Biochemist: Which surface of the target, a shikimate kinase from Propionibacteriaceae, does this 92-residue minibinder cover?

Target: MLIGAPGSGKSAVGALLAERWGVPHHDVDALIEAEVGTTIAEVFATHGEEWFRRVEVETTAATLGRTGVVSLGGGAPLAPATQQALAGEVVVWLQVSVPVAAGRVGLNVARPLLLGNVRGRLMKLLEQRTPVYRSLATHTVDTDGLDPAQVADQVAAAVVVR

Starting binder: SYKEDFEVAIEAVNEDKERLEEILENDPDIDPALRREMERLVERIEGFMKLLEMLIDELENGEEISKEMVEDVFELFFDLGEKAQEALARYQ

Here is the predicted structure of the unmutated complex.
């Protein structure tokens, strides 16, 4: 199970680990979109945020019963039911600093001054999420300065019991 | 303001979408898995732009948007940005 803020590389690292281990990659946001037949943004527009969060909890719980590498959406670990479901699971927190995350999500491109308020929102998101991720993680990998393949190497090394 | 932040976000994701669409139109030999990923990402960006257009219209009509919805919108924005940068980097 991979958790982390936007810019941590959860999906890219999850896909690489799944390929490396010969197992499926389960991206919960993608599974939600496949189940509902439309994008998450359209779900927000038509059904609202509360409805989405209920589907997210249900899809996460169903996915934990499957073989493979699971990548959670950044907000999924905030739900108390999901936190309870993660008890006893291997949970890897992919850590990222604000400056690095900003680059990875494209905020350092061309118009950094126009994106100033938006960058502040990323900083607040990371600050608010860090205590939750820390409390759930069984393993932590710092992604700063690493590409997805290097992160996948460290995740693999961390979860191999010695 | 929320409206200004939404307008900036629309502009940013539209730039990413245009770069992805240019690749999809002009490179018939792209790795099929990467092509499918870019196509899905364009769809996600289009849905996101529609959501923001709706929210901007609500703000222009004097409606309020919850803090939770704004936070979720920007989490989607950051996720889309990350996915676009990853796809573009794999292409190059």
């Amino acid at each position: 199970m991979l958790i982390g803020a936007p810019g941590s590389g959860k999906s890219a690292v999850g896909a690489l680990l799944a390929e490396r281990w010969g197992v499926p990659h389960h991206d919960v946001d993608a599974l939600i979109e496949a189940e509902v037949g439309t994008t998450i943004a359209e779900v927000f527009a038509t059904h609202g945020e509360e409805w989405f969060r209920r589907v997210e909890v249900e899809t996460t719980a169903a996915t934990l019963g499957r073989t493979g590498v699971v990548s959670l959406g950044g907000g999924a670990p905030l739900a108390p039911a999901t936190q309870q479901a993660l008890a006893g699971e291997v949970v890897v927190w992919l850590q990222v600093s604000v400056p690095v995350a900003a680059g990875r999500v494209g905020l350092n491109v061309a118009r950094p001054l126009l994106l100033g308020n938006v960058r502040g929102r990323l900083m607040k998101l990371l600050e608010q999420r860090t205590p939750v991720y820390r409390s759930l993680a069984t393993h932590t990998v710092d992604t700063d300065g690493l590409d997805p393949a290097q992160v996948a190497d460290q995740v693999a090394a961390a979860v191999v019991v010695r | 303001s929320y409206k200004e932040d939404f307008e900036v976000a629309i502009e940013a994701v539209n730039e990413d979408k245009e770069r992805l669409e240019e690749i999809l139109e002009n490179d018939p030999d792209i790795d099929p898995a990467l092509r499918r990923e870019m196509e899905r990402l364009v769809e996600r960006i289009e849905g996101f732009m529609k959501l923001l257009e709706m929210l901007i219209d609500e703000l222009e009509n004097g409606e309020e948007i919850s803090k939770e919805m704004v936070e979720d919108v920007f989490e989607l924005f950051f996720d889309l940005g990350e996915k676009a940068q990853e796809a573009l980097a794999r292409y190059q």

Structural biologist: It spans the glycine-rich loops around Gly7 and Gly74, with the Ile40 to Arg53 stretch on one side and Val105 to Arg129 on the other. Every structure and binding outcome here is computed, not measured.

Biochemist: The starting design is our baseline. The first candidate changes binder Asp5 to Ala, Phe78 to Ser and Glu82 to Phe. In helix 1, Asp5 pairs with the target's Arg121. In helix 3, Phe78 nestles among target Pro6, Val105, Leu107, Val118, Arg121 and Leu122, while Glu82 hydrogen-bonds to the target's Gly7 to Gly9 backbone. What happens to binding?

Structural biologist: It is predicted to suffer badly, with no reliable pose. Serine probably leaves a hydrophobic pocket empty, and phenylalanine cannot accept those hydrogen bonds.

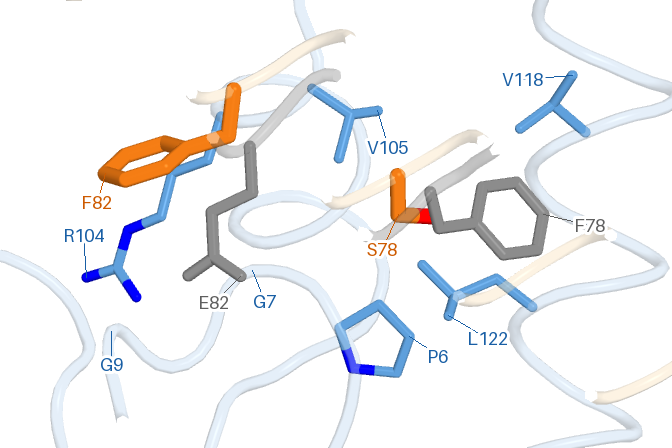
Phe78 to Ser and Glu82 to Phe near target Pro6, Gly7 and Val118, with old side chains gray, new ones orange and target residues blue. Each close-up shows one of several predicted models, with close polar atoms joined by dashes; some don't hold up in repeat predictions, and the text doesn't count them.

Biochemist: Next come Val70 to Trp, Asp72 to Tyr and Glu75 to Tyr, in helix 3. Val70 grazes the target's Arg121, Asp72 pairs with its Arg53, and Glu75 binds its Arg129 and Gly74–Gly75 backbone. Tighter or looser?

Structural biologist: Much looser, the model says, and it cannot place the binder confidently. Three bulky rings may crowd the interface while removing two salt bridges.

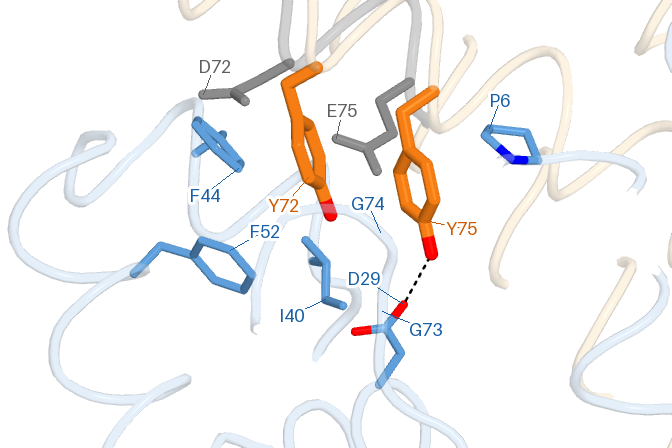
Glu75 to Tyr and Asp72 to Tyr near target Phe44 and Gly74.

Biochemist: Is Glu11 to Tyr with Asp79 to Ile an upgrade? Glu11, in helix 1, pairs with target Arg111; Asp79, in helix 3, sits near the like-charged target Asp29.

Structural biologist: No, a predicted downgrade. Tyr11 hydrogen-bonds to Arg111 and Ile79 touches target Pro6. These reasonable-looking contacts don't explain the decline.

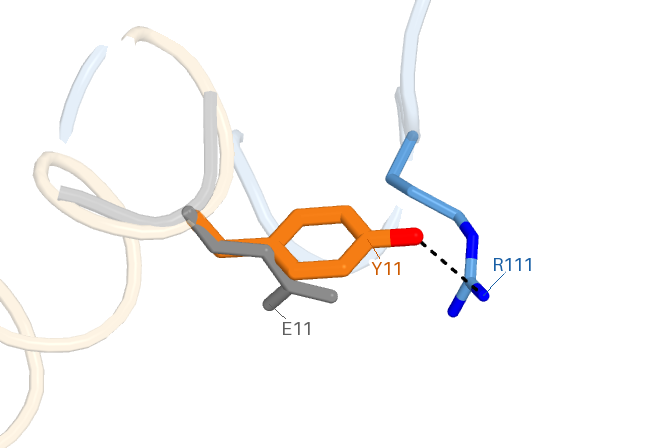
Glu11 to Tyr beside target Arg111.

Biochemist: Ala12 has no steady partner, and Gly81 brushes target Arg104 and Val105. Do Ala12 to Tyr and Gly81 to Trp strengthen predicted binding?

Structural biologist: No, it appears far weaker. Tyr12 reaches target Leu114 and Trp81 lies against target Val105 to Leu107, but binder Val8, Phe74 and Phe77 lose contacts. The added bulk may displace existing packing.

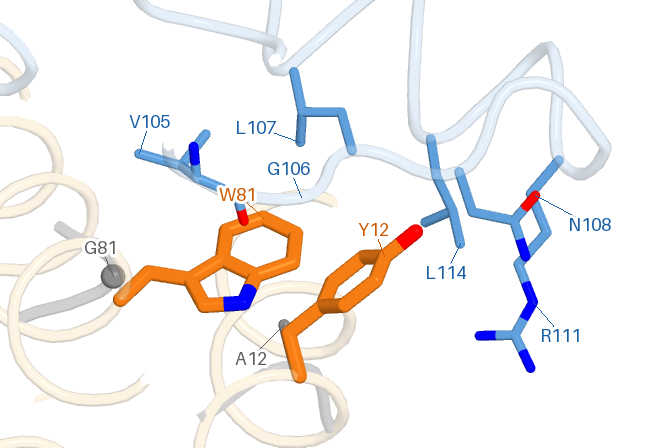
Gly81 to Trp and Ala12 to Tyr near target Val105, Leu107 and Leu114.

Biochemist: Would Phe77 to Tyr with Glu86 to Lys compromise the hold? Phe77 rests on target Leu107 and Val118; Glu86 skims target Gly9 and Ala12.

Structural biologist: Yes, the prediction is a weaker hold. Lys86 meets that alanine, but Tyr77 loses Leu107 and binder Glu82 loses a hydrogen bond. A hydroxyl may suit this greasy patch poorly.

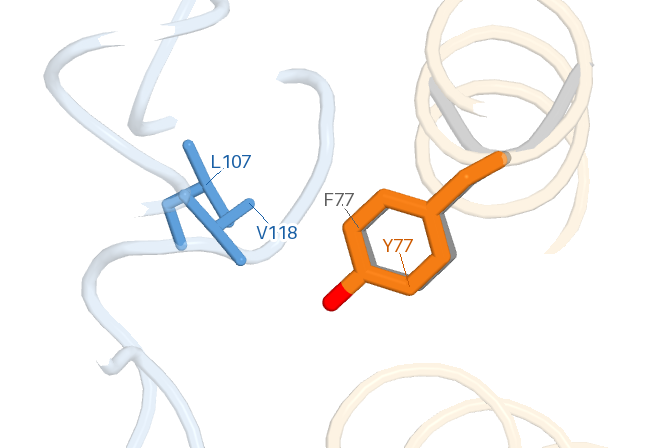
Phe77 to Tyr beside target Leu107 and Val118.

Biochemist: Now Met69 to Gln, Phe77 to Leu and Gly81 to Trp. Met69 lies on target Phe44, Phe77 on Leu107 and Val118, and Gly81 near Val105. Better or worse?

Structural biologist: Worse, as modelled. Trp81 spreads across target Val105, Leu107, Leu114 and Val118, but Gln69 and Leu77 have no lasting partners. The new ring apparently fails to repay the lost packing.

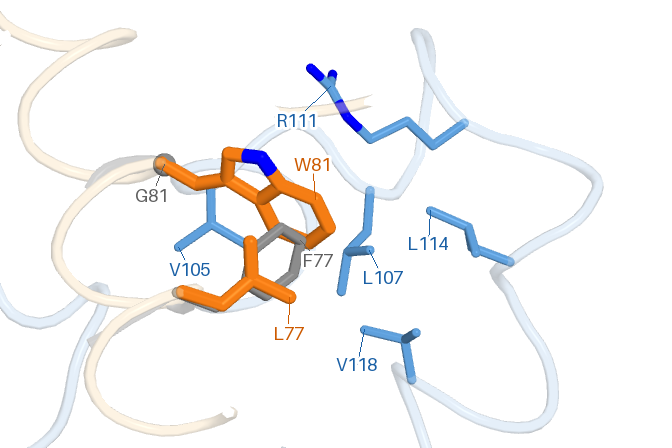
Gly81 to Trp and Phe77 to Leu near target Leu107, Leu114 and Val118.

Biochemist: What do Arg44 to Tyr, Leu76 to Lys and Glu82 to Tyr do? Arg44, in helix 2, pairs with target Glu33, Leu76 contacts target Ile40, Ala41 and Phe44, and Glu82 grips the Gly7 loop.

Structural biologist: They sharply impair predicted binding, leaving no convincing pose. Burying lysine is probably costly, and tyrosine is a poor stand-in for a carboxylate accepting backbone hydrogen bonds.

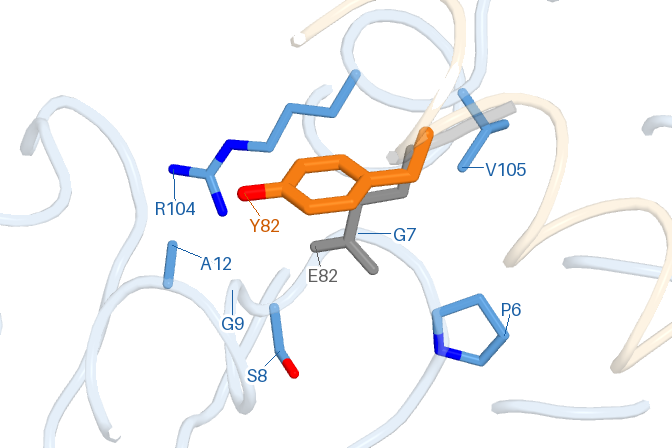
Glu82 to Tyr beside target Gly7, Ser8 and Gly9.

Biochemist: Take Leu51 to Met and Glu75 to Asp. Leu51, in helix 2, covers target Ala41, Phe44 and Ala45; Glu75 links target Arg129 and the Gly74 loop. Tighter or looser?

Structural biologist: Looser, by the prediction. Met51 keeps the same partners. Asp75 retains the salt bridge but loses the backbone hydrogen bonds, probably because it is one carbon shorter.

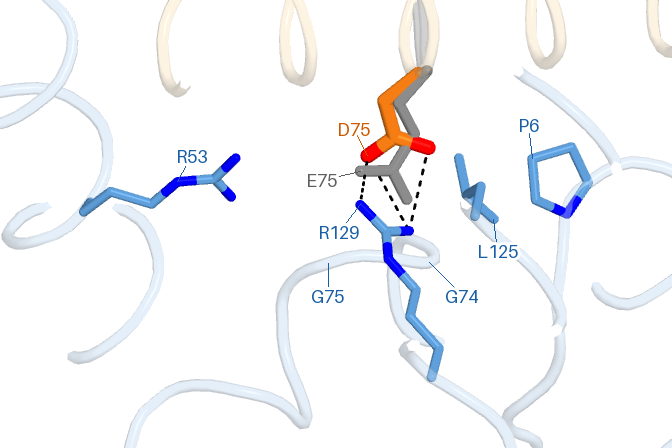
Glu75 to Asp near target Gly74, Gly75 and Arg129.

Biochemist: Is Met69 to Gln with Phe78 to Asp an upgrade? Those residues occupy the target's Phe44 surface and the pocket by its Val118, respectively.

Structural biologist: No, a steep computed downgrade, without a dependable pose. Gln69 appears earlier in a milder decline, so I suspect the charge placed in the hydrophobic pocket.

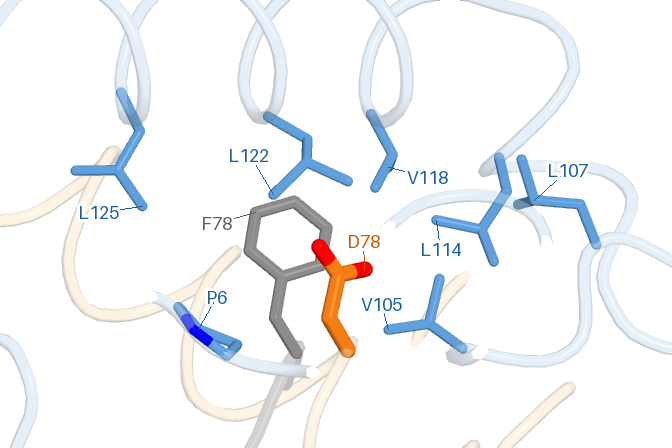
Phe78 to Asp among target Pro6, Val105, Val118 and Leu122.

Biochemist: Consider Lys50 to Arg, Leu51 to Ile and Glu75 to Arg. Lys50 just reaches target Glu42, Leu51 covers target Phe44, and Glu75 pairs with target Arg129. Is stronger binding predicted?

Structural biologist: No, much weaker, and the placement is uncertain. Arg75 would face another arginine, so repulsion is a plausible cause.

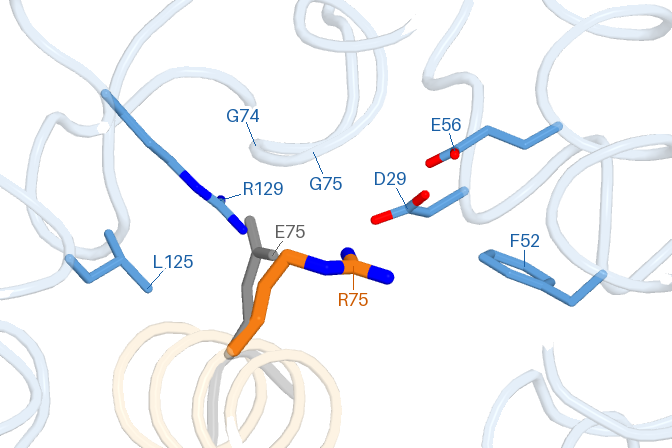
Glu75 to Arg near target Gly74, Gly75 and Arg129.

Biochemist: Would Glu82 to Gln and Gln85 to Asp compromise the hold? Glu82 binds the target's Gly7 loop, and Gln85 leans on its Gly106.

Structural biologist: Very likely, and severely: no trustworthy pose emerges. Such loops typically cradle phosphate, so this one may need a negative charge, though Asp85 could contribute to the loss.

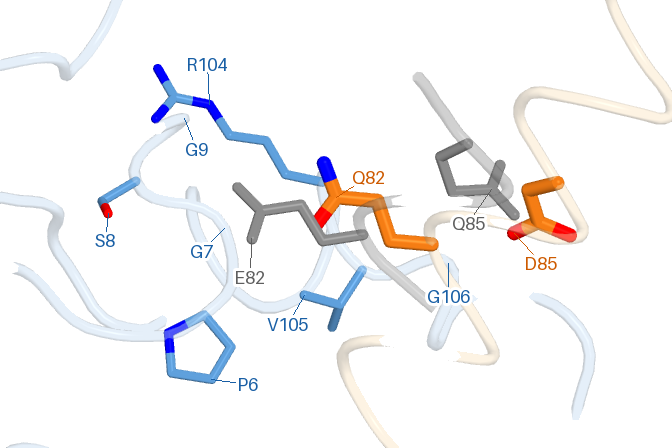
Glu82 to Gln and Gln85 to Asp near target Gly7, Gly9 and Gly106.

Biochemist: Next are Glu11 to Arg, Arg44 to Gln and Asp72 to Gly. The old residues form salt bridges with target Arg111, Glu33 and Arg53, respectively, and Asp72 also lies near target Glu49. Better or worse?

Structural biologist: Better in the prediction, so all three enter the baseline. Arg11 has no steady partner, Gln44 hydrogen-bonds to Glu33, and Gly72 makes little contact. Binder Glu75 now also pairs with Arg53, and binder Met69 reaches Glu49. Removing an acid beside Glu49 may relieve repulsion, but no mutation is tested alone.

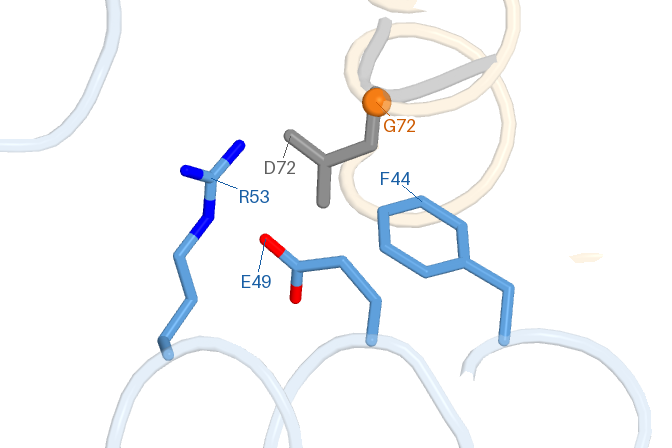
Asp72 to Gly near target Phe44, Glu49 and Arg53.

Biochemist: From there, what do Gln44 to Leu, Gly47 to Ser and Gly72 to Glu do? Gln44 binds target Glu33, Gly47 brushes target Thr39, and Gly72 skims target Phe44 and Arg53.

Structural biologist: They greatly impair modelled binding. Leu44 and Ser47 both meet Thr39. Glu72 pairs with Arg53 but returns an acid beside target Glu49, which binder Met69 no longer touches. That fits the repulsion idea without proving it.

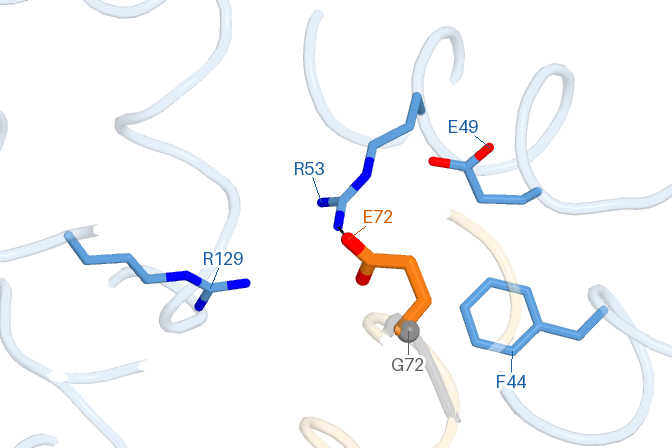
Gly72 to Glu near target Phe44, Glu49 and Arg53.

Biochemist: Now Phe48 to Arg, Val70 to Ala and Glu82 to Asp. The first two lightly touch target Ala41 and Arg121, respectively; Glu82 holds the Gly7 loop. Tighter or looser?

Structural biologist: Far looser in the model, with no settled pose. Aspartate keeps the charge but may fall short of the loop, though the other mutations could share the blame.

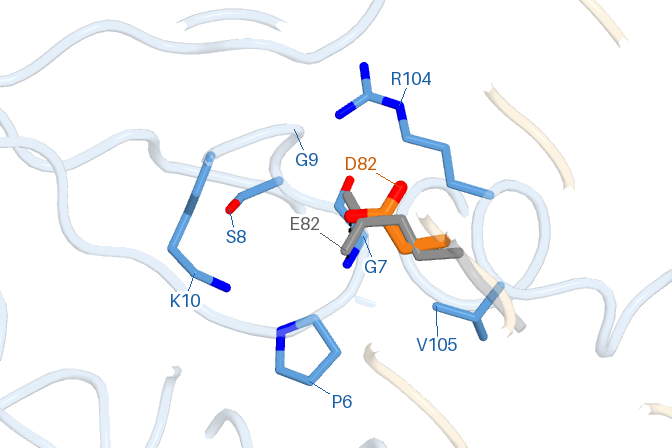
Glu82 to Asp beside target Gly7, Ser8 and Gly9.

Biochemist: Is Phe74 to Glu with Leu76 to Phe an upgrade? Phe74 lies against target Val118 and Arg121, and Leu76 against target Ile40, Ala41 and Phe44.

Structural biologist: No, a large predicted downgrade. Glu74 pairs with Arg121 but gives up Val118, while Phe76 keeps the leucine's partners. A salt bridge may not replace hydrophobic packing, or the new ring may fit poorly.

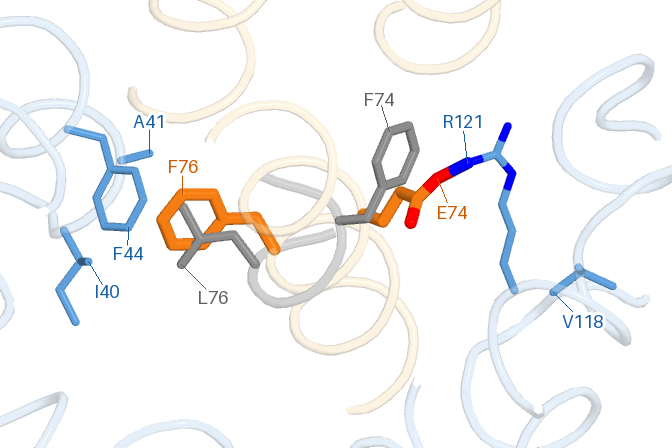
Leu76 to Phe and Phe74 to Glu near target Ile40, Phe44, Val118 and Arg121.

Biochemist: Take Glu68 to Lys, Met69 to Gln and Glu75 to Arg. Glu68 grazes target Glu49, Met69 covers target Phe44, Gly48 and Glu49, and Glu75 bridges target Arg53 and Arg129. Is stronger binding expected?

Structural biologist: No, it appears drastically weaker, with no credible pose. A positive charge between two arginines is the likeliest cause.

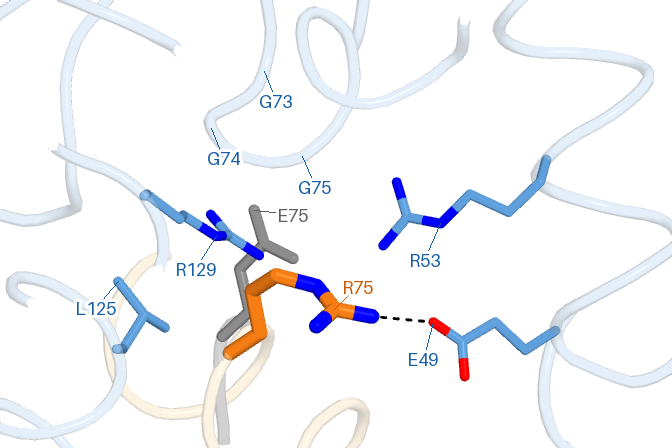
Glu75 to Arg near target Arg53, Gly75 and Arg129.

Biochemist: Would Leu51 to Ile and Phe78 to Trp compromise the hold? Leu51 covers the target's Phe44 helix, and Phe78 fills the pocket by its Val118.

Structural biologist: Yes, heavily, according to the model, which finds no secure placement. Tryptophan may overfill the pocket, or branched isoleucine may pack badly.

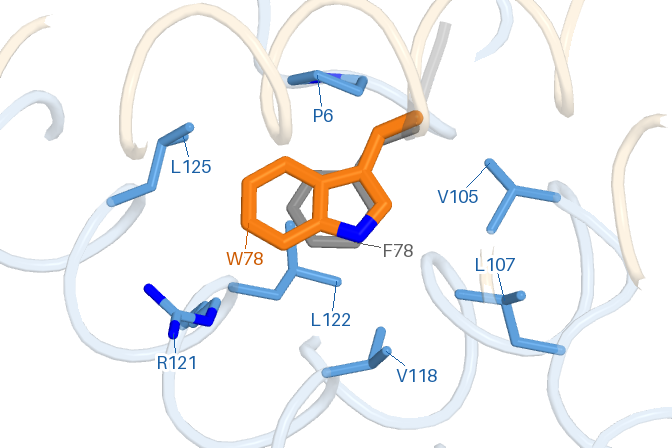
Phe78 to Trp among target Pro6, Val105, Val118 and Leu122.

Biochemist: Do Tyr2 to Asp and Lys50 to Arg leave binding better or worse? Tyr2, in helix 1, rests on target Arg121, and Lys50 now has no steady partner.

Structural biologist: Better, as predicted, and both join the baseline. Asp2 forms a salt bridge with Arg121, and Arg50 with target Glu42. Matching charges at the rim probably helps, though either could carry the gain.

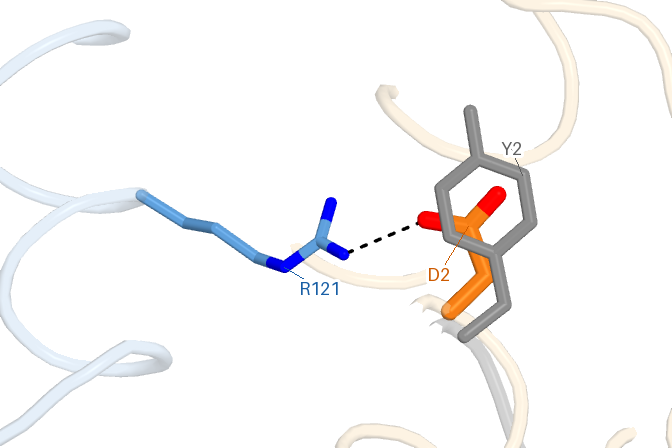
Tyr2 to Asp beside target Arg121.

Biochemist: Which design comes out best overall?

Structural biologist: That one, carrying Tyr2 to Asp, Glu11 to Arg, Arg44 to Gln, Lys50 to Arg and Asp72 to Gly. Its predicted binding is far better than the starting design's, with a confidently modelled interface.

Final binder: SDKEDFEVAIRAVNEDKERLEEILENDPDIDPALRREMERLVEQIEGFMRLLEMLIDELENGEEISKEMVEGVFELFFDLGEKAQEALARYQ

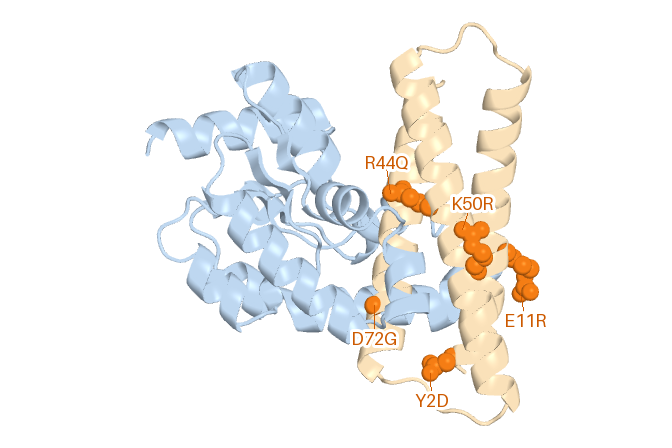
The final complex, with the target pale blue, the binder pale orange and side chains that differ from the start as orange spheres.

Biochemist: So what does this target want from a binder?

Structural biologist: The predictions favor two full-length glutamates on helix 3: Glu75 for the target's Arg53, Arg129 and Gly74 loop, and Glu82 for its Gly7 loop. They favor binder Phe78 in the hydrophobic pocket, Phe74 and Phe77 against target Val118, and Leu51, Met69 and Leu76 around target Phe44. At the rim, they favor acids facing target Arg121, arginine facing target Glu42, and glycine at binder position 72. Since mutations come in groups, each assignment is an inference. The changes to avoid appear to be shortening or replacing either glutamate, putting polar groups into hydrophobic patches, and adding large rings at binder positions 78 or 81.